Client: The target is the chemotaxis protein CheW from Alphaproteobacteria, possibly just one domain of it, and the binder is a 68-residue minibinder.
Target sequence: MVTFFVADQIFGLSAYKVRDVLRAQPLTRVPLAAAEIAGAINLRGHIVTAIDVRARLGAPAAPADASHMCVVVERSGEQFCLVVDAVGDVITVDSVDIEPTPSFLPTAWAQVSGGIYRMQERLLLLLDVEQLLSY
Starting binder sequence: SALEYALERLEEAEKLVEEGKLKAYFIRGEYIPGYPRNPPYFKNSPESVEYELNEIRELKEQLKKQLQ

Modelled complex:
């Protein structure tokens, strides 16, 4: 699992879905696009769509001057850049330790959740890339 | 695809900016809606409109080449 942070919540994605982890990348806005579309990013000559994960989850905008990172994922042969607050450690999660998504999570978060994993001091929310990029 | 969606949005945006129906502002680099720095300010002057149209057209051409 590749872990990352959005709005003080830790999330995880299957490492098999992650193609790269990058520092903030220059992007070009796409006018008239849906709010969660941060824009387009040129990665070594390939244009990929950037997704504002805060916006996708309905989280408030980050503080001014907050840094961000890019997690490059693939869905159906197309690459996307997930814009997140920060990237955490790569961890191993045993599937038997994955619990169902709690009912107290916001609907937007529950819709993209693949379950939770209990860490010593916090809950890791597993994100389903297919659901995250399908709306 | 998401790139086809983006191209369609850019084509419509280009048309509306040319017709004076949409303020165009583009920021290359670090502006992301969920991660604001100092929000950009653009005048809707002829020079700023021409600059933004060129930015739209450049991205459109890159997307068209990639989608071939």
């Amino acid at each position: 699992m590749v872990t990352f942070f959005v709005a003080d919540q830790i999330f995880g994605l299957s490492a098999y879905k992650v193609r790269d982890v990058l520092r903030a990348q220059p992007l070009t806005r796409v006018p008239l696009a849906a709010a969660e579309i941060a824009g387009a990013i040129n990665l070594r000559g390939h244009i990929v769509t950037a997704i504002d994960v805060r916006a996708r989850l309905g989280a408030p905008a980050a503080p001014a001057d907050a840094s961000h990172m890019c997690v490059v994922v693939e869905r159906s042969g197309e690459q996307f850049c997930l814009v997140v607050d920060a990237v955490g450690d790569v961890i191993t999660v045993d599937s038997v330790d994955i619990e169902p998504t709690p009912s107290f999570l916001p609907t937007a978060w529950a819709q993209v959740s693949g379950g939770i994993y209990r860490m010593q001091e916090r809950l890791l929310l597993l994100l389903d890339v297919e659901q995250l990029l399908s709306y | 695809s998401a790139l086809e969606y983006a191209l369609e949005r850019l084509e419509e945006a280009e048309k509306l900016v040319e017709e004076g129906k949409l303020k165009a502002y583009f920021i290359r680099g670090e502006y992301i809606p969920g991660y604001p720095r100092n929000p950009p300010y653009f005048k809707n002057s002829p020079e700023s409109v021409e600059y933004e149209l060129n930015e739209i057209r450049e991205l459109k051409e890159q997307l068209k080449k990639q989608l071939q």
Every structure and every binding effect we discuss is computed by a structure prediction model: probably a sensible guess, but not a measurement. The first variant carries two substitutions in the binder, R37->E in a loop and Q66->M in helix 2. What happens?

Consultant: Predicted affinity is much lower, so the starting design remains the working design. Binder R37 has no steady contact with the target. Q66 does more: it lies against the target's H46 and I47, and its side chain hydrogen-bonds to the backbone of I47. The variant's placement is too uncertain to read new contacts. Methionine is a poor hydrogen-bonding side chain, so losing that bond may be part of the cost, but the pair doesn't separate the two changes.

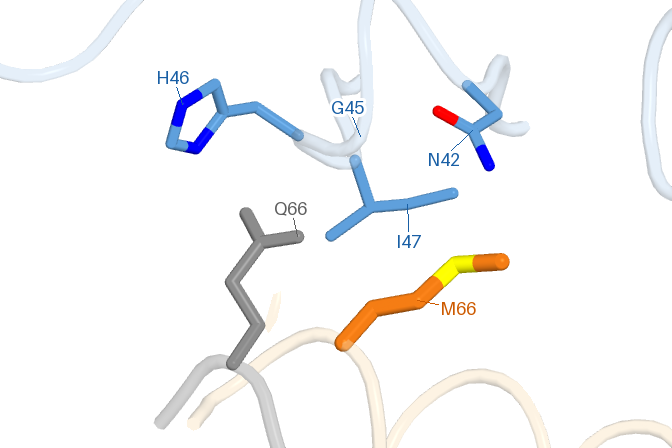
Close-up of binder Q66->M, with the old side chain gray, the new one orange, and target residues N42, G45, H46 and I47 blue. Only one of the repeated predictions is pictured each time, with dashes for its possible hydrogen bonds; the text goes by what most predictions agree on, which may be fewer bonds.

Client: Now helix 1, with L10->H and A13->N together.

Consultant: Predicted affinity is much lower again, and the starting design stays. L10 rests on the target's V30, while A13 fits against P31 and L32. All of these are nonpolar, and both replacements are polar, which probably suits that surface badly. The model gives no dependable pose for the variant, so how the blame divides between the two positions is unknown.

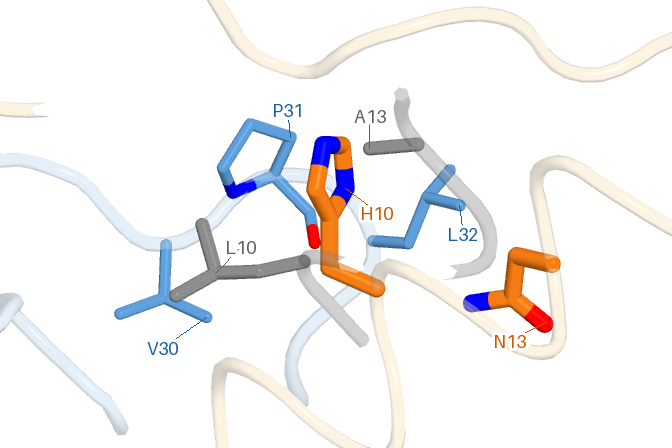
Close-up of binder L10->H and A13->N, with the variant laid onto the earlier design's pose, near target residues V30, P31 and L32.

Client: What about L3->G in helix 1, combined with Q66->M in helix 2?

Consultant: Much lower predicted affinity, with the starting design kept. L3's side chain touches the target's I47 and V48, and its backbone hydrogen-bonds to E78. Q66 is the residue that holds H46 and I47. Glycine has no side chain to cover I47 and V48, which presumably hurts, but Q66->M is present here too, and the new pose can't be trusted in detail.

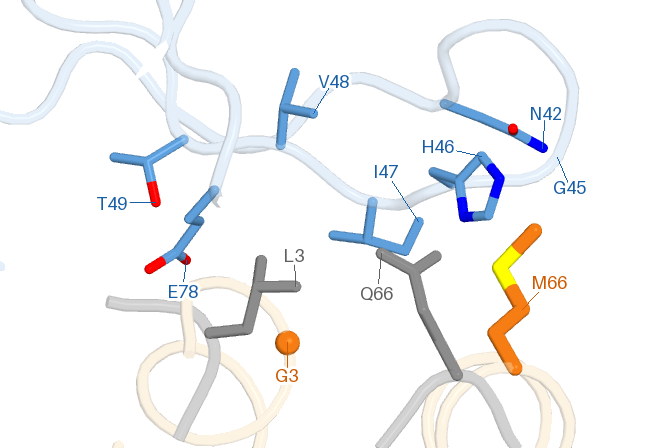
Close-up of binder L3->G and Q66->M, with target residues N42, G45, H46, I47, V48, T49 and E78.

Client: The next variant has a single substitution, L63->E in helix 2.

Consultant: Predicted affinity is much lower, and this time one residue accounts for it. The working design is still the starting one. L63 sits against the target's I47, a leucine on an isoleucine. Glutamate brings a negative charge to that greasy contact, the likely reason for the drop, although the variant has no reliable pose to confirm it.

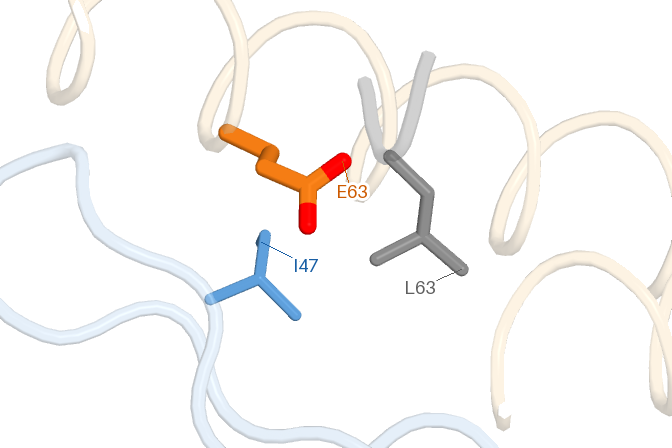
Close-up of binder L63->E, with the variant laid onto the earlier design's pose, near target residue I47.

Client: Then E12->R in helix 1, with Y31->L in a loop.

Consultant: Predicted affinity is practically unchanged, so the pair is not carried forward. R12 touches the target's L32 just as E12 does. Y31 only grazes the target's L27, whereas L31 settles on L27 and V83 and gains a backbone-to-backbone hydrogen bond with Q25. Those added contacts bring no predicted benefit, and the contacts don't say why.

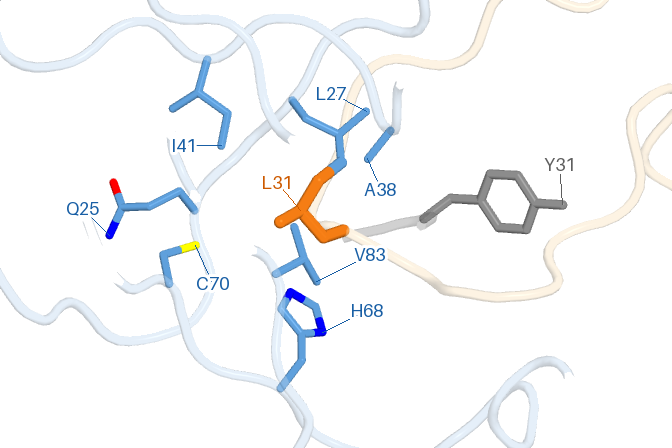
Close-up of binder Y31->L, with the old binder laid onto the new pose, near target residues Q25, L27, A38, I41, H68, C70 and V83.

Client: And Y31->I alone?

Consultant: No real change in predicted affinity here either, and the starting design remains in place. I31 makes firmer contact with the target's L27 than Y31 does. As with leucine, a better-seated nonpolar side chain doesn't shift the prediction, perhaps because this contact is a small part of the whole.

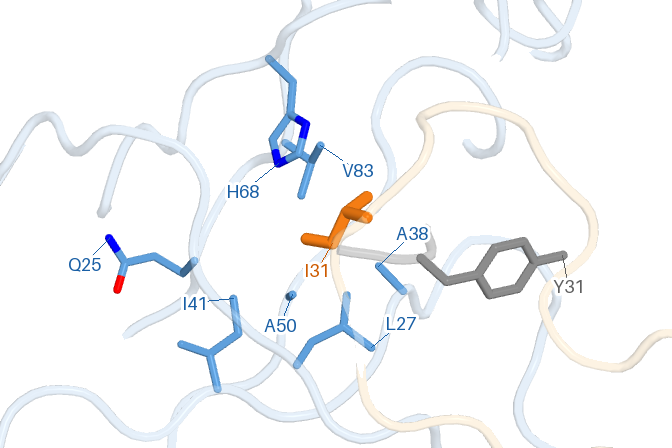
Close-up of binder Y31->I, with target residues Q25, L27, A38, I41, A50, H68 and V83.

Client: The same position again, now Y31->F, along with S1->A at the start of the chain.

Consultant: Predicted affinity is lower, and the pair is dropped. Both original residues have only slight contact: S1 with the target's E78, Y31 with L27. Little seems to be at stake, and the variant's pose is too uncertain to show what is lost. The contacts leave this result unexplained.

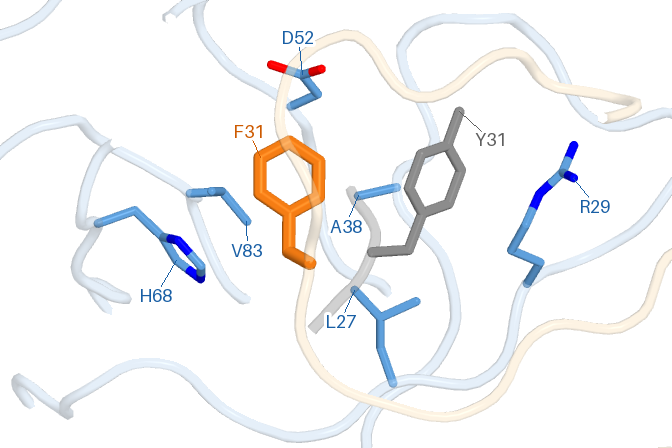
Close-up of binder Y31->F, with target residues L27, R29, A38, D52, H68 and V83.

Client: Next come A6->L in helix 1 and I27->M in a loop.

Consultant: Predicted affinity is higher, and this variant becomes the working design. A6 touches only the target's V30; L6 reaches both V30 and T49. I27 merely brushes R29, while M27 lies on T28 and P31 and forms a backbone-to-backbone hydrogen bond with R29. The larger nonpolar surface at position 6 and the fuller contact at 27 plausibly both help, though their shares can't be separated.

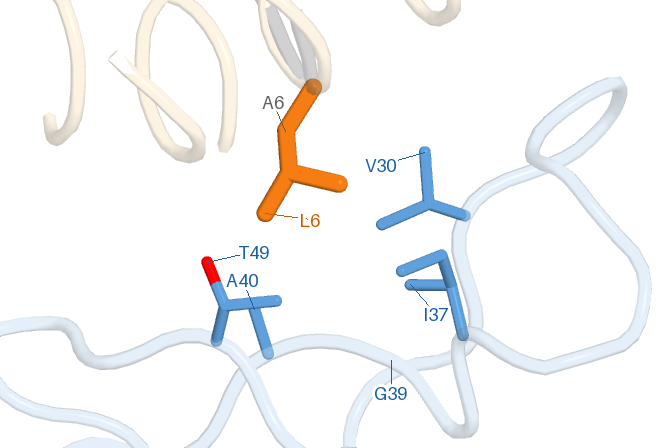
Close-up of binder A6->L, with target residues V30, I37, G39, A40 and T49.

Client: On that new working design, E52->F in helix 2.

Consultant: Higher predicted affinity once more, and F52 is carried forward. E52 hardly meets the target's P31, but F52 sits squarely on it, and its helix neighbor I56 now touches P31 as well. Some loop contacts disappear: I32 leaves A64, and P33 leaves A62 and H68. An aromatic ring is a more natural partner for proline than a charged side chain, which likely outweighs those losses.

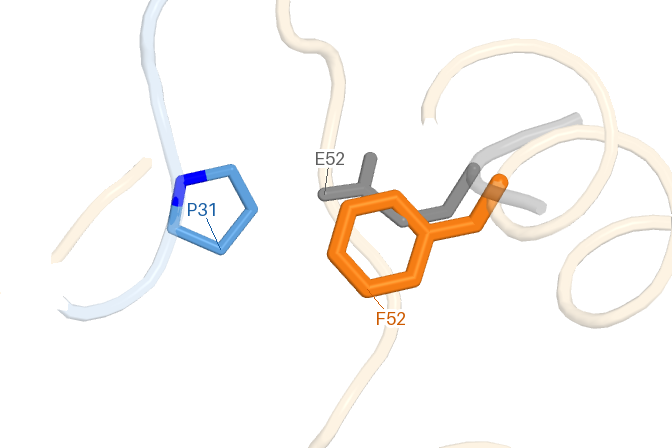
Close-up of binder E52->F, with target residue P31.

Client: Now two loop substitutions, L22->F and R28->V.

Consultant: Predicted affinity is lower, so the working design keeps L22 and R28. L22 rests on the target's L32, and F22 loses that contact. R28 has only light contact with L27, T28 and R29, and V28 has none that lasts. Nearby, binder Y25 comes off P31, and M27 gives up T28 and its backbone bond with R29. The bulkier ring may fit poorly at position 22, but R28->V could contribute.

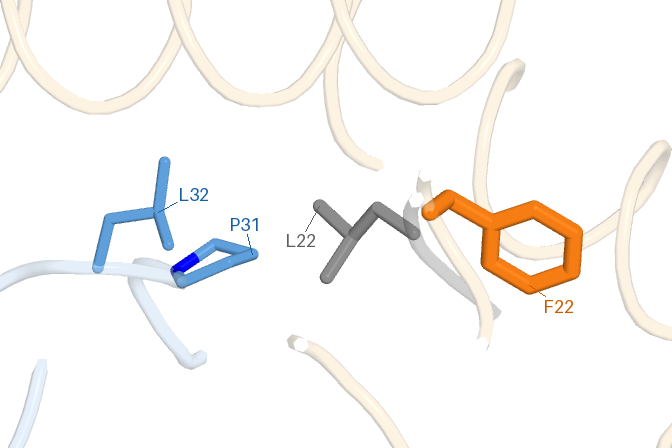
Close-up of binder L22->F, with target residues P31 and L32.

Client: What do M27->E in the loop and L59->R in helix 2 do together?

Consultant: Predicted affinity is much lower, and neither is kept. M27 covers the target's T28 and P31 and makes backbone hydrogen bonds to R29; E27 holds nothing steadily. R59 does well on paper, staying on T28 as L59 does and adding a side-chain hydrogen bond to the backbone of R29. The whole pose shifts, however. Replacing a nonpolar side chain with a charged one at 27 is a likely cause, but the pair leaves it unproven.

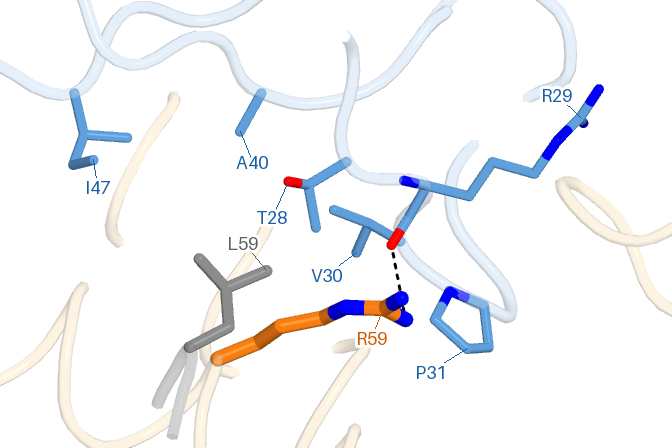
Close-up of binder L59->R, with target residues T28, R29, V30, P31, A40 and I47.

Client: Position 13 in helix 1 again, this time A13->R by itself.

Consultant: Predicted affinity is much lower, and alanine stays. A13 nestles against the target's P31 and L32. R13 keeps L32 but loses P31, and binder residues M27 and F52 come away from P31 too. Y25 picks up contacts with R29, without rescuing the prediction. Arginine is probably too long and too polar for a spot that a small alanine fills.

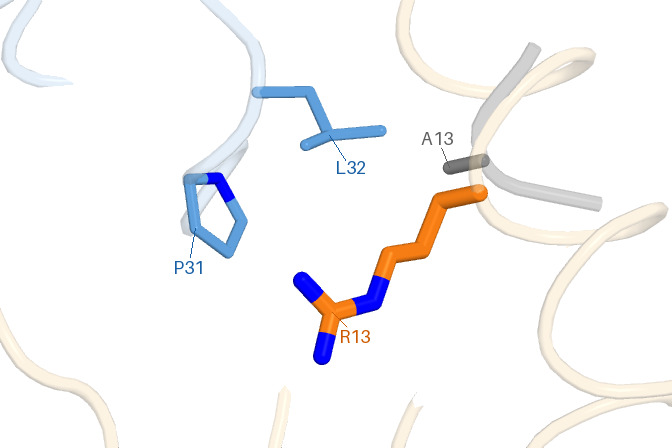
Close-up of binder A13->R, with target residues P31 and L32.

Client: E18->K, also in helix 1?

Consultant: Predicted affinity is about level, and the working design is left as it was. Neither E18 nor K18 has a steady contact with the target. Reversing a charge that touches nothing would be expected to matter little.

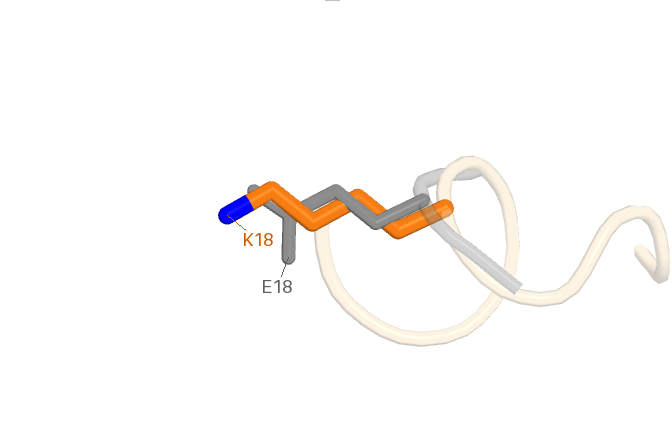
Close-up of binder E18->K, with no target residue close enough to be drawn.

Client: Then L22->W with Y25->L, both in the loop after helix 1.

Consultant: Predicted affinity is lower, and both original residues stay. W22 loses L22's contact with the target's L32. L25 takes up L32 but gives up P31, which Y25 touches. The pose moves, and M27 loses T28 and its backbone hydrogen bonds to R29. Tryptophan's size may be what disturbs the loop, though Y25->L is an equally open suspect.

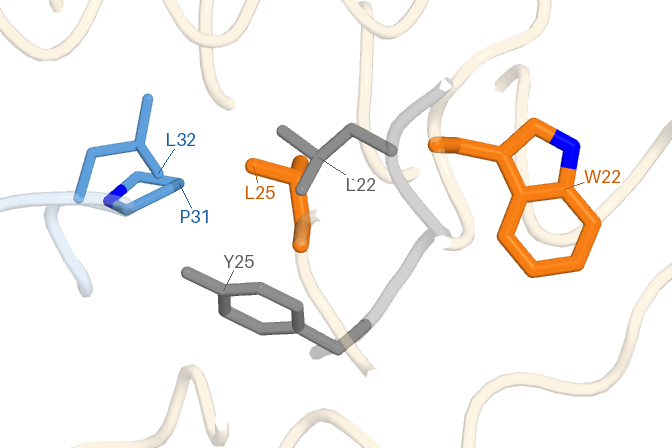
Close-up of binder Y25->L and L22->W, with the old binder laid onto the new pose, near target residues P31 and L32.

Client: Further along that loop, I32->P.

Consultant: Predicted affinity is nearly the same, so isoleucine remains. I32 only skims the target's R29, and P32 only skims A64 and H68. Around it, M27 and E30 lose backbone hydrogen bonds to R29, while P36 gains one and Y25 and Y35 find new contacts. The gains and losses seem to offset each other.

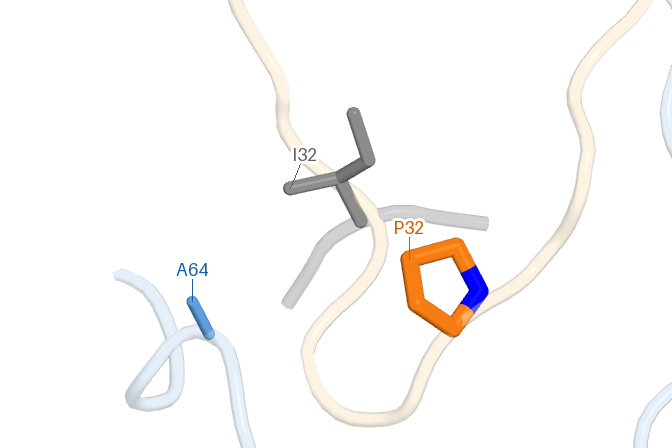
Close-up of binder I32->P, with the old binder laid onto the new pose, near target residue A64.

Client: L3->A in helix 1 and M27->I in the loop, as a pair?

Consultant: Lower predicted affinity, with L3 and M27 retained. A3 keeps the backbone hydrogen bond to the target's E78 but no longer covers I47. I27 still touches T28 and keeps one backbone bond with R29, yet loses P31. Both new side chains are nonpolar but smaller, so lost coverage is a fair guess at the reason. Which one matters more is unresolved.

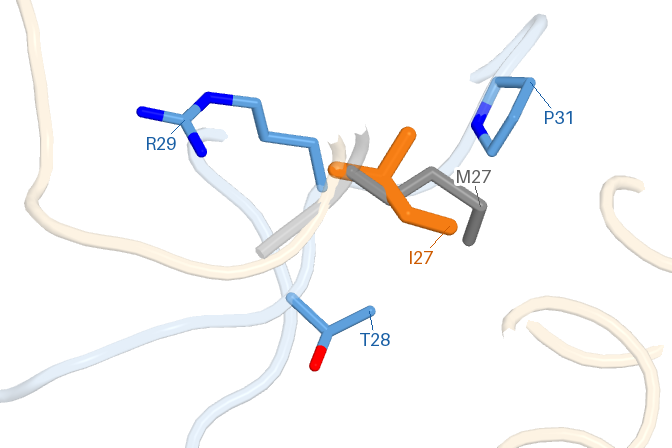
Close-up of binder M27->I, with target residues T28, R29 and P31.

Client: Next, N44->Q in a loop and Q62->E in helix 2.

Consultant: Predicted affinity is higher, and both substitutions join the working design. The direct contacts don't explain it: position 44 touches nothing steadily before or after, and E62 has a weaker hold on the target's I47 than Q62. Elsewhere, Y35's side chain gains a hydrogen bond to the backbone of V30, and P40 meets R29. Those may help, but neither substitution can claim the credit alone.

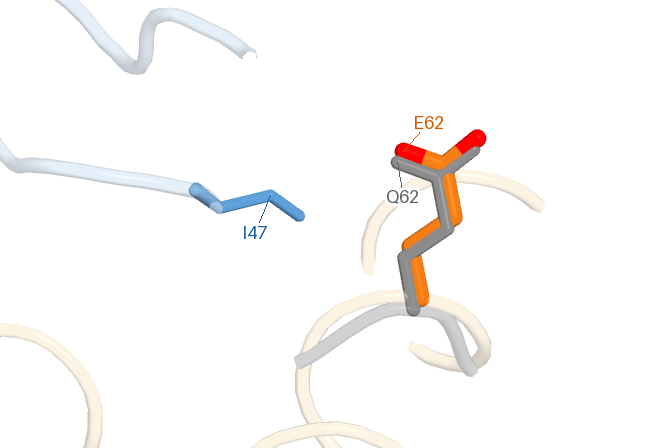
Close-up of binder Q62->E, with target residue I47.

Client: With those in place, M27->N in the loop and F52->Q in helix 2.

Consultant: Predicted affinity is much lower, and the pair is rejected. N27 keeps a side-chain hydrogen bond to the backbone of the target's R29 but loses T28 and P31. Q52 loses P31 as well. Two nonpolar side chains have become polar, and P31 is probably left poorly covered. The variant doesn't show which loss weighs more.

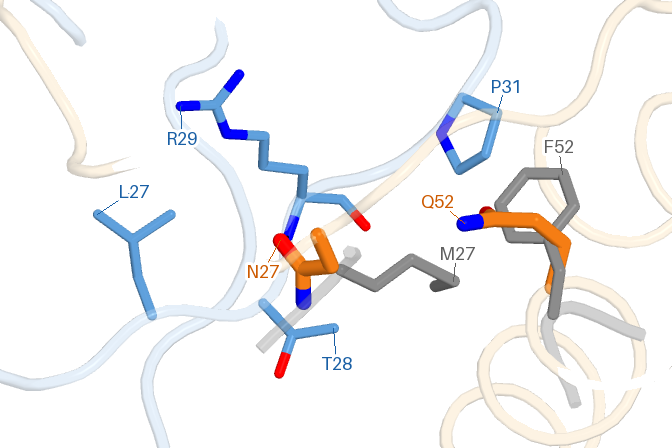
Close-up of binder M27->N and F52->Q, with target residues L27, T28, R29 and P31.

Client: And L63->N in helix 2, alone?

Consultant: Predicted affinity is much lower, and L63 stays. Against the target's I47, N63 manages only a glancing touch where L63 sits firmly. Asparagine is uncharged, so charge can't be the whole story behind the earlier drop with glutamate; polarity, common to both, is the likelier problem.

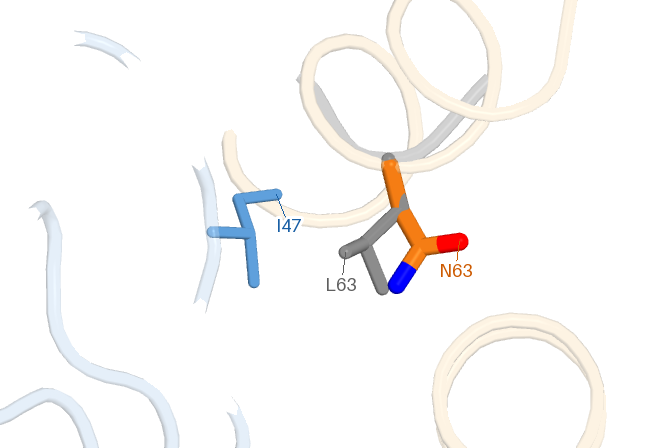
Close-up of binder L63->N, with target residue I47.

Client: Which design finishes on top, and what does this target want from a binder?

Consultant: The best is the working design carrying A6->L, I27->M, E52->F, N44->Q and Q62->E, with much higher predicted affinity than the start.
Final binder sequence: SALEYLLERLEEAEKLVEEGKLKAYFMRGEYIPGYPRNPPYFKQSPESVEYFLNEIRELKEELKKQLQ

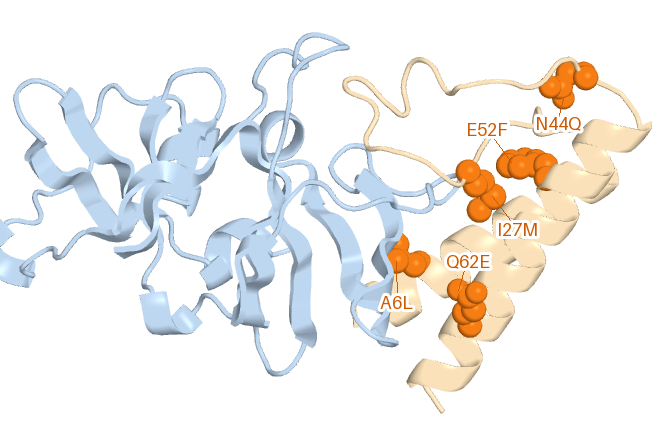
The whole final complex, with the target pale blue, the binder pale orange, and the side chains that differ from the start as orange spheres.

Consultant: The predictions favor nonpolar cover over two patches of the target. One is around I47, where L63 is the clearest requirement: glutamate and asparagine each fail there alone. L3 covers the same patch, and Q66 adds a side-chain hydrogen bond; both look worth keeping, though they were only changed alongside other residues.

The other patch is around P31 and L32. F52 has direct support as an aromatic on P31. A13 should stay small, since arginine alone is costly. M27 appears to want a sizeable nonpolar side chain, L6 a larger one than alanine, and L10 a nonpolar one, but all that evidence comes from pairs. The same caution applies to L22, where both larger aromatics came with a second change and lower predictions.

Positions 18 and 32 tolerate the single changes tried, as did 31 with isoleucine in the starting design. So the predictions favor spending effort on the two patches, avoiding polar or charged replacements for the side chains that cover them, and not counting contacts alone as progress: leucine at 31 gained several, yet its variant was no better.